# Fitting a minibinder to the head decoration protein

An arginine on a loop of the head decoration protein offers a binder both a positive charge and a long stem to pack against. The 90-residue minibinder studied here starts with one strand running past it and along a neighbouring target strand, while other binder strands cover a largely hydrophobic patch. All structures and outcomes below are computed predictions, plausible but not verified by measurement.

Target sequence: MALFHTKVGLRGFHFEDFHLTFTLAAGIVAADAGKAVSLDTSAPNKVKLAGDGDTIVGRLATVEDRKVEGQLVGAVALKFANTLPIKAGQVVAVGDTVVGAGGGEVKKATAADPSKNFVGEIIGSEAVVVLI

Starting binder: SNMVKSKKSKNLSVYLREPGKDKESGLPIIAFIVRRKKNNKPKFFTAELEGLSLDDITDEDLKEIVEAIEKKGVKNGEELFKLLKELLFN

The predicted pose of the binder on its target:
Amino acid sequence: MALFHTKVGLRGFHFEDFHLTFTLAAGIVAADAGKAVSLDTSAPNKVKLAGDGDTIVGRLATVEDRKVEGQLVGAVALKFANTLPIKAGQVVAVGDTVVGAGGGEVKKATAADPSKNFVGEIIGSEAVVVLI
Amino acid sequence: SNMVKSKKSKNLSVYLREPGKDKESGLPIIAFIVRRKKNNKPKFFTAELEGLSLDDITDEDLKEIVEAIEKKGVKNGEELFKLLKELLFN
């Protein structure tokens, strides 16, 4: 079969960054922007910095302290192609799937992960993770 | 690990991934993910194609695709799909 003569079809729509606002676990600060987050099951619509082995649900974009309501909120990218910090001492390569390594840093997953993310690129101590 | 090809230029990176085959057609699926950093805010877009596999795209093909994306200022998945049809099949 000559694939170059086969009609190629568009199968999927393009994605762009997709953010939703979440309640953030106590202790998250503005400097944590750019870190991985996982679900925090202590409340609805809440995330925490991804703990060791956690499935990554998003990338933290903003941190806002809503002092009147007494809660932290932040925009979380749920679909992204962007950097996540690799935990010191972890080896991550292009093609790997990543999970949390604590404190919103990431490490190579050793088993299949529901997020189905993959690493597109390594830039210094960070991995460009694609979650779509 | 996933099978991934990647290529970058000054202002963008392109990642190729083969997530599998379409269940109805049985044809391979390939995903192109374009990531570009513009105004210090990375942005990405994708196109998923049916009828191509990762092995159909050589490193030289990918280099040409990256250069064309950058030169034409491709901004979304529809433009990416049109470009890919021109480069790979014409």

Each step mutates the parent sequence, the best binder so far. Mutations are discarded unless the answer says they are kept.

## The fourth strand and second helix

Q: What does S1R+P42L+T46I do, at the binder's N-terminus and on its fourth strand?

A: It gives a poorer predicted binder. R1 loses the hydrogen bond that serine made to target D96, although L42 gains packing on target N82. T46 hydrogen-bonded to the backbone of target F13 and packed on F15, whereas I46 rests on target H14 and I132. The lost bonds or the added bulk at 46 may outweigh the new packing.

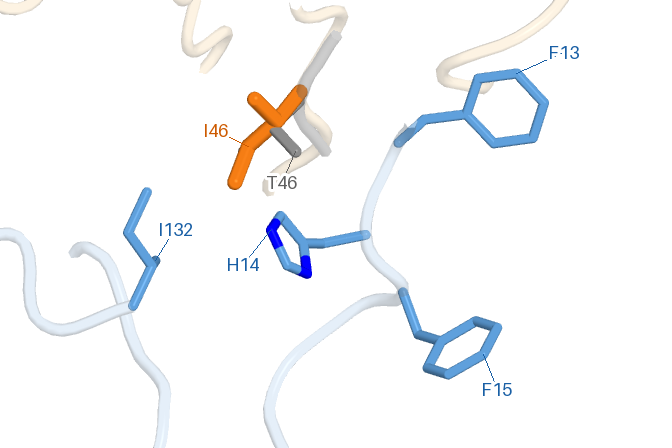
T46I beside target F13, H14, F15 and I132, with the old side chain gray, the new one orange and target residues blue. Here and below, any dashes link polar atoms that lie close in one sampled model; the text goes by what most predictions agree on, which may be fewer bonds.

Q: How does D56E+F81L+F89M fare, in a loop and the second helix?

A: Predicted affinity is about unchanged. F81 packed on target G9 and L10, F89 on target V8, and D56 only grazed the target. None of their replacements holds a steady contact. The pose shifts, and new contacts from binder S6, E50 and L52 may compensate.

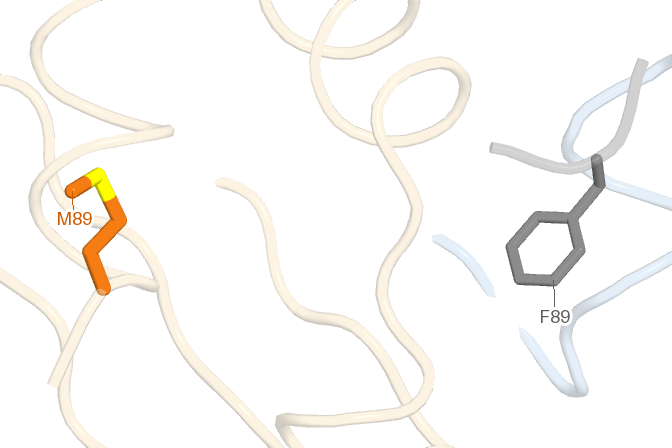
F89M, with the old binder laid onto the new pose and no target residue close enough to draw.

Q: What follows from D22S+T46F, in a loop and the fourth strand?

A: The pair is expected to hurt badly, and no reliable complex emerges. Serine cannot replace D22's salt bridge to target R11. Phenylalanine may also be too large for the spot T46 occupies against target F13 and F15. Either could be responsible.

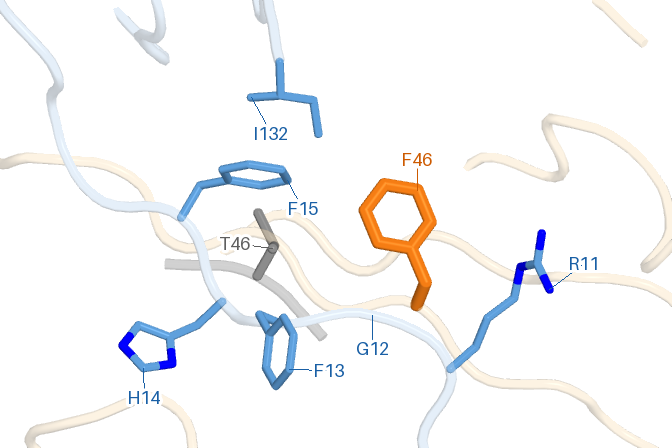
T46F laid onto the earlier pose, near target F13, H14, F15 and I132.

Q: What is the effect of I29Q+F81W, on the third strand and second helix?

A: Predicted affinity is lower. I29 packed on target R11, which the polar Q29 hardly reaches. W81 keeps target L10 but loses G9, and binder L49 also loses L10. Binder L88 gains target F4, apparently too little to offset the thinner packing along this loop.

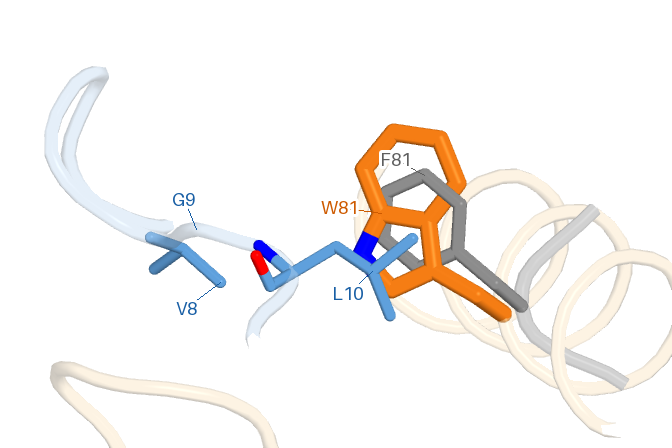
F81W beside target V8, G9 and L10.

## Across the binder's sheet

Q: How does Y15L+L49Q+F81T compare, on two strands and the second helix?

A: It is a much poorer predicted binder, with no dependable pose. Y15, on the second strand, lay across target F118, G120, V128 and V130 and hydrogen-bonded to E121. Leucine has neither its reach nor its hydroxyl. Meanwhile, polar residues replace L49 and F81, which covered target V8, G9 and L10 between them, so the damage may be shared.

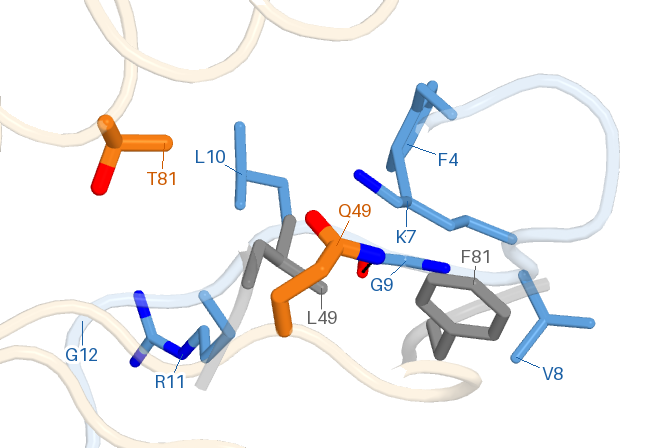
L49Q and F81T near target V8, G9, L10 and R11.

Q: What about F45Y+E48V+F81L, on the fourth strand and second helix?

A: This is computed to be strongly unfavorable, and the binder finds no settled position. F45 only brushed target H14 and F15, while E48 paired its backbone with target R11 and G12. Valine could make the same bonds, so the contacts do not explain the loss. F81L also appeared in the neutral second step, which casts some suspicion on the strand mutations.

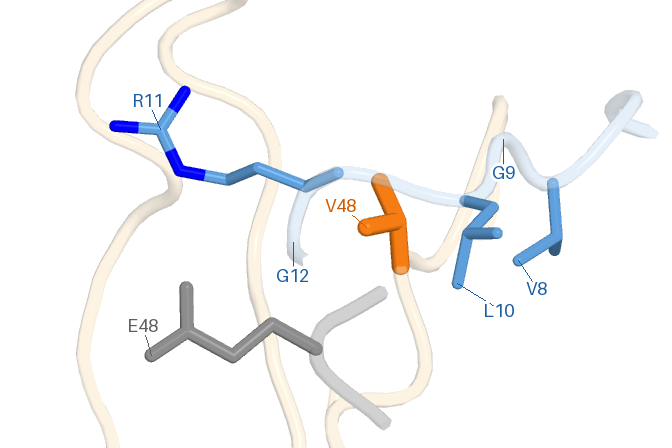
E48V laid onto the earlier pose, beside target L10, R11 and G12.

Q: What happens with P42F+F44M, both on the fourth strand?

A: The result is a better predicted binder and becomes the parent sequence. M44 gives up phenylalanine's packing on target F15 and E16, keeps D17, K79, F80, A81 and I132, and adds a backbone hydrogen bond with D17. Its flexible side chain may let the strands pair more closely. F42 barely meets the target, like the proline before it, but removing a proline could also steady the strand.

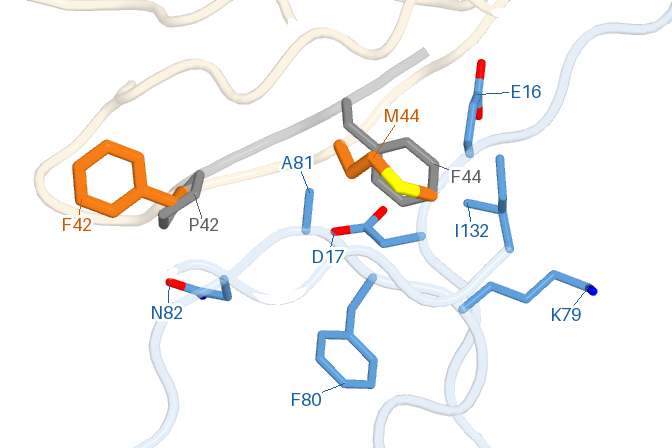
F44M and P42F near target D17, K79, F80, A81, N82 and I132.

Q: Where does I33L+L49R lead, on the third and fourth strands?

A: Predicted affinity falls sharply. I33 packed on target F118, V130 and I132, but leucine keeps only V130, suggesting that shape matters as well as hydrophobicity. L49 only skimmed target R11 in this parent. R49 packs on target F4 and V8, bringing a charge to nonpolar neighbours. Binder N2, R17 and R35 also lose hydrogen bonds.

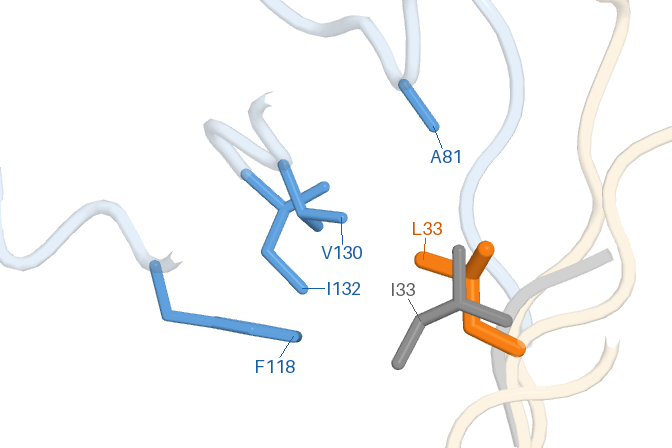
I33L among target A81, F118, V130 and I132.

Q: What is predicted for Y15G+E50Q+F81R, on two strands and the second helix?

A: These mutations are expected to hurt severely, leaving no credible pose. Glycine removes Y15's packing and its bond to target E121. Glutamine cannot sustain E50's salt bridge to target R11, and R81 puts a like charge where F81 packed on target L10 and R11. All are plausible causes.

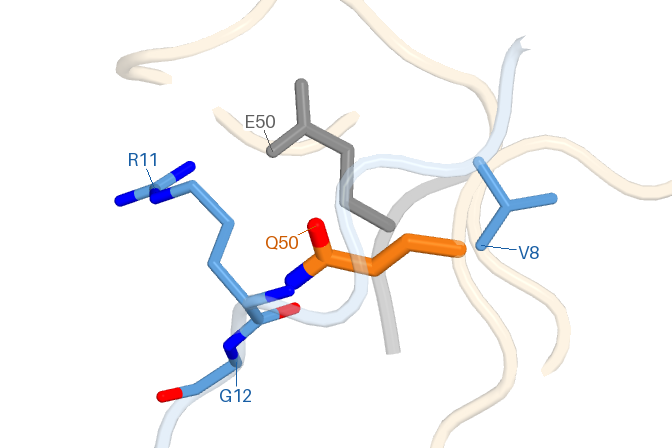
E50Q laid onto the earlier pose, near target V8, R11 and G12.

## The rim and nearby polar contacts

Q: How does N76D+F89K perform, in a loop and the second helix?

A: It is computed to be unfavorable. F89 packed on target H5, V8 and L10, while N76 just grazed target E16. Neither replacement keeps a steady contact, the pose shifts, and binder N2 loses hydrogen bonds to target G95 and T97. Lysine may suit the hydrophobic spot poorly, and aspartate may repel target E16.

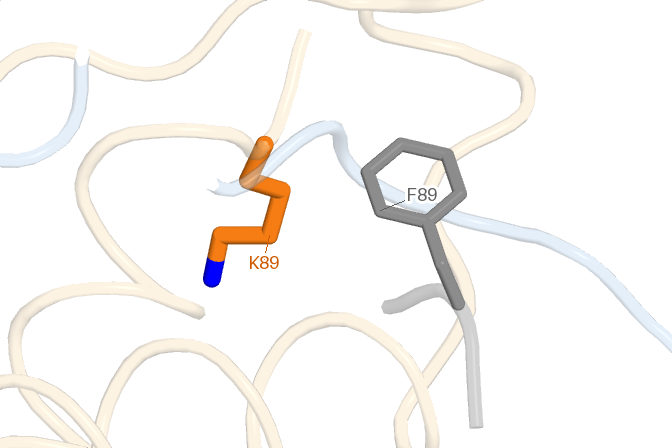
F89K, with the old binder laid onto the new pose and no target residue within drawing range.

Q: What comes of N2T+R35L, near the N-terminus and on the third strand?

A: The variant is a far poorer predicted binder. N2 hydrogen-bonded to target G95 and T97 and packed on F118, whereas T2 merely brushes target K116. R35 bonded to target A81 and N82 and reached V128, but L35 only packs on A81. Binder K8 also loses its salt bridge to target E121. The lost polar contacts probably contribute.

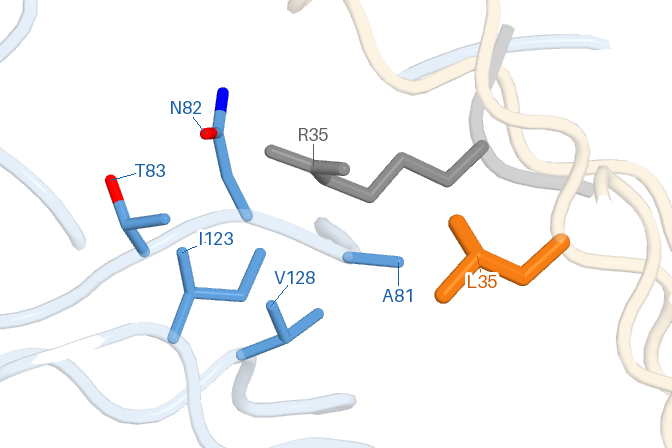
R35L near target A81, N82, T83 and V128.

Q: What does K8R+A47V+N90V do, on two strands and at the C-terminus?

A: It is computed to be roughly neutral. R8 preserves lysine's salt bridge with target E121, so either positive side chain seems to serve. Positions 47 and 90 make at most glancing contact before and after, which fits the outcome.

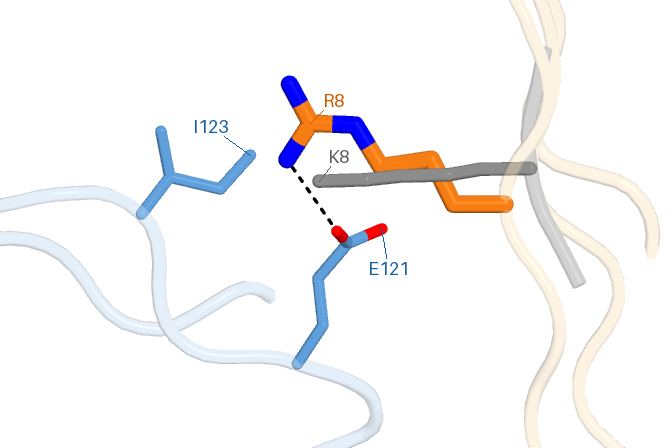
K8R beside target E121 and I123.

## The paired strands and their flanks

Q: How does I33W+M44N turn out, on the third and fourth strands?

A: Predicted affinity is much lower, and no trustworthy pose remains. Tryptophan may crowd the place where I33 fits against target F118, V130 and I132. Asparagine is shorter and more polar than M44, which packs on the adjoining surface around target F80 and A81.

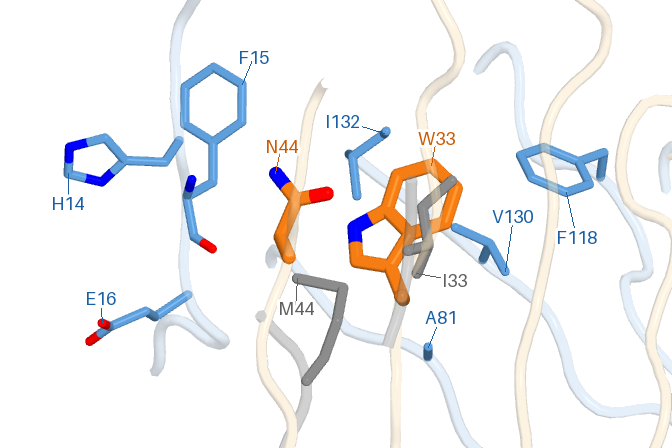
M44N and I33W laid onto the earlier pose, near target F15, A81, F118, V130 and I132.

Q: And M44N+I57F, on the fourth strand and in a loop?

A: This is expected to hurt greatly. N44 hydrogen-bonds to target D17 and packs on A81, but loses methionine's backbone pairing and its packing on target D17, K79, F80 and I132. F57 packs on target F4, where I57 only grazed target L3. Both M44N variants fare badly, suggesting that 44 needs a sizeable nonpolar side chain, though neither isolates it.

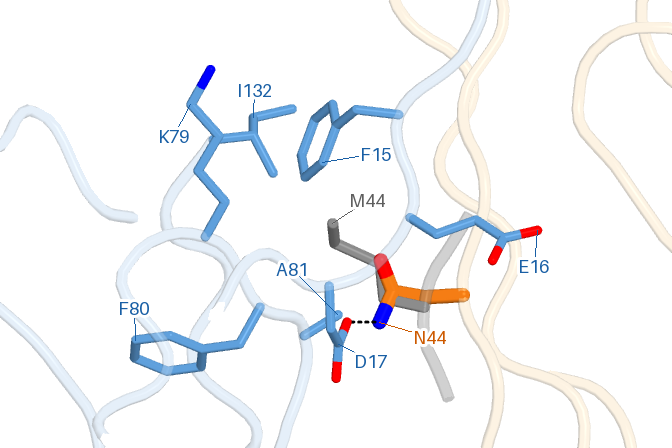
M44N near target D17, K79, F80, A81 and I132.

Q: What results from F45W+D56Y+L88V, on the fourth strand, a loop and the second helix?

A: It makes a poorer predicted binder. W45 loosens phenylalanine's packing on target E16. Y56 packs on target H5 as aspartate did, while binder F89 loses that contact. V88 keeps target L3 and adds V8. These modest changes leave the cause unclear.

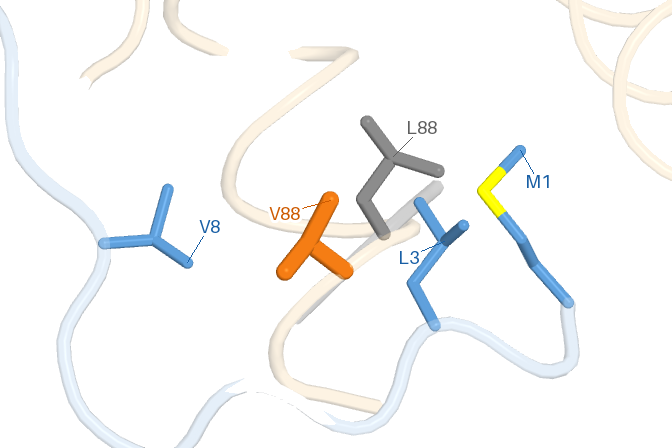
L88V beside target M1, L3 and V8.

Q: What is the effect of T46V+F81Y+F89Y, on the fourth strand and second helix?

A: Predicted affinity is higher, and the mutations are kept. V46 retains threonine's backbone bond with target F15 and adds packing on it, plausibly because valine is similar in size but nonpolar. Y81 moves from target L10 and R11 to G12 and H14. Y89 keeps target L10 but leaves H5 and V8. Binder E24 also gains a salt bridge to target R11. No single mutation can be credited.

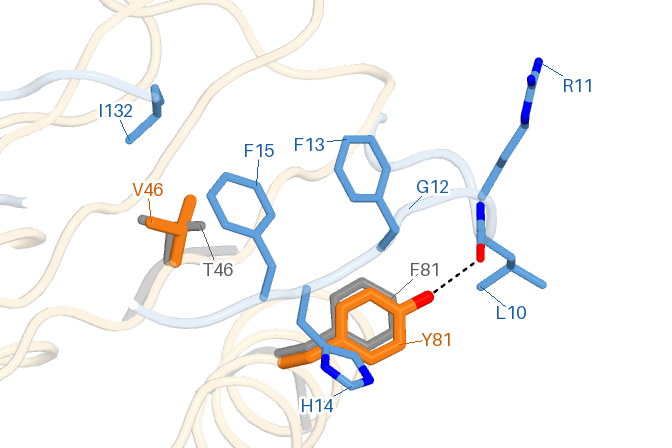
T46V and F81Y along target G12, F13, H14 and F15.

## What the target wants

The best design carries P42F+F44M+T46V+F81Y+F89Y. It is a far better predicted binder than the start, with a confidently modelled interface.

Final binder: SNMVKSKKSKNLSVYLREPGKDKESGLPIIAFIVRRKKNNKFKMFVAELEGLSLDDITDEDLKEIVEAIEKKGVKNGEELYKLLKELLYN

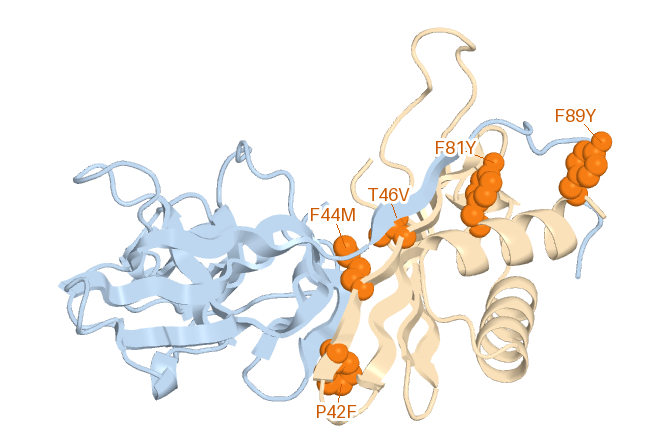
The final complex, target pale blue and binder pale orange, with side chains that differ from the start as orange spheres.

The predictions favor a binder strand that pairs through M44, V46, E48 and E50 with the target backbone from D17 back to G9. Position 44 appears to need a long nonpolar side chain, and 46 a compact one. On the neighbouring strands, they favor Y15 and I33 over the target patch around V130, and R35 bonding to target A81 and N82.

They also favor acidic residues at 22 and 24 facing target R11, lysine or arginine at 8 facing target E121, and tyrosines at 81 and 89 against target H14 and L10.

Since mutations always come in groups, the warnings are inferences. Avoid shrinking Y15 or R35, reshaping I33, making 44 or 49 polar, enlarging 46, removing acidic partners of target R11, or placing a positive charge at 81 or 89.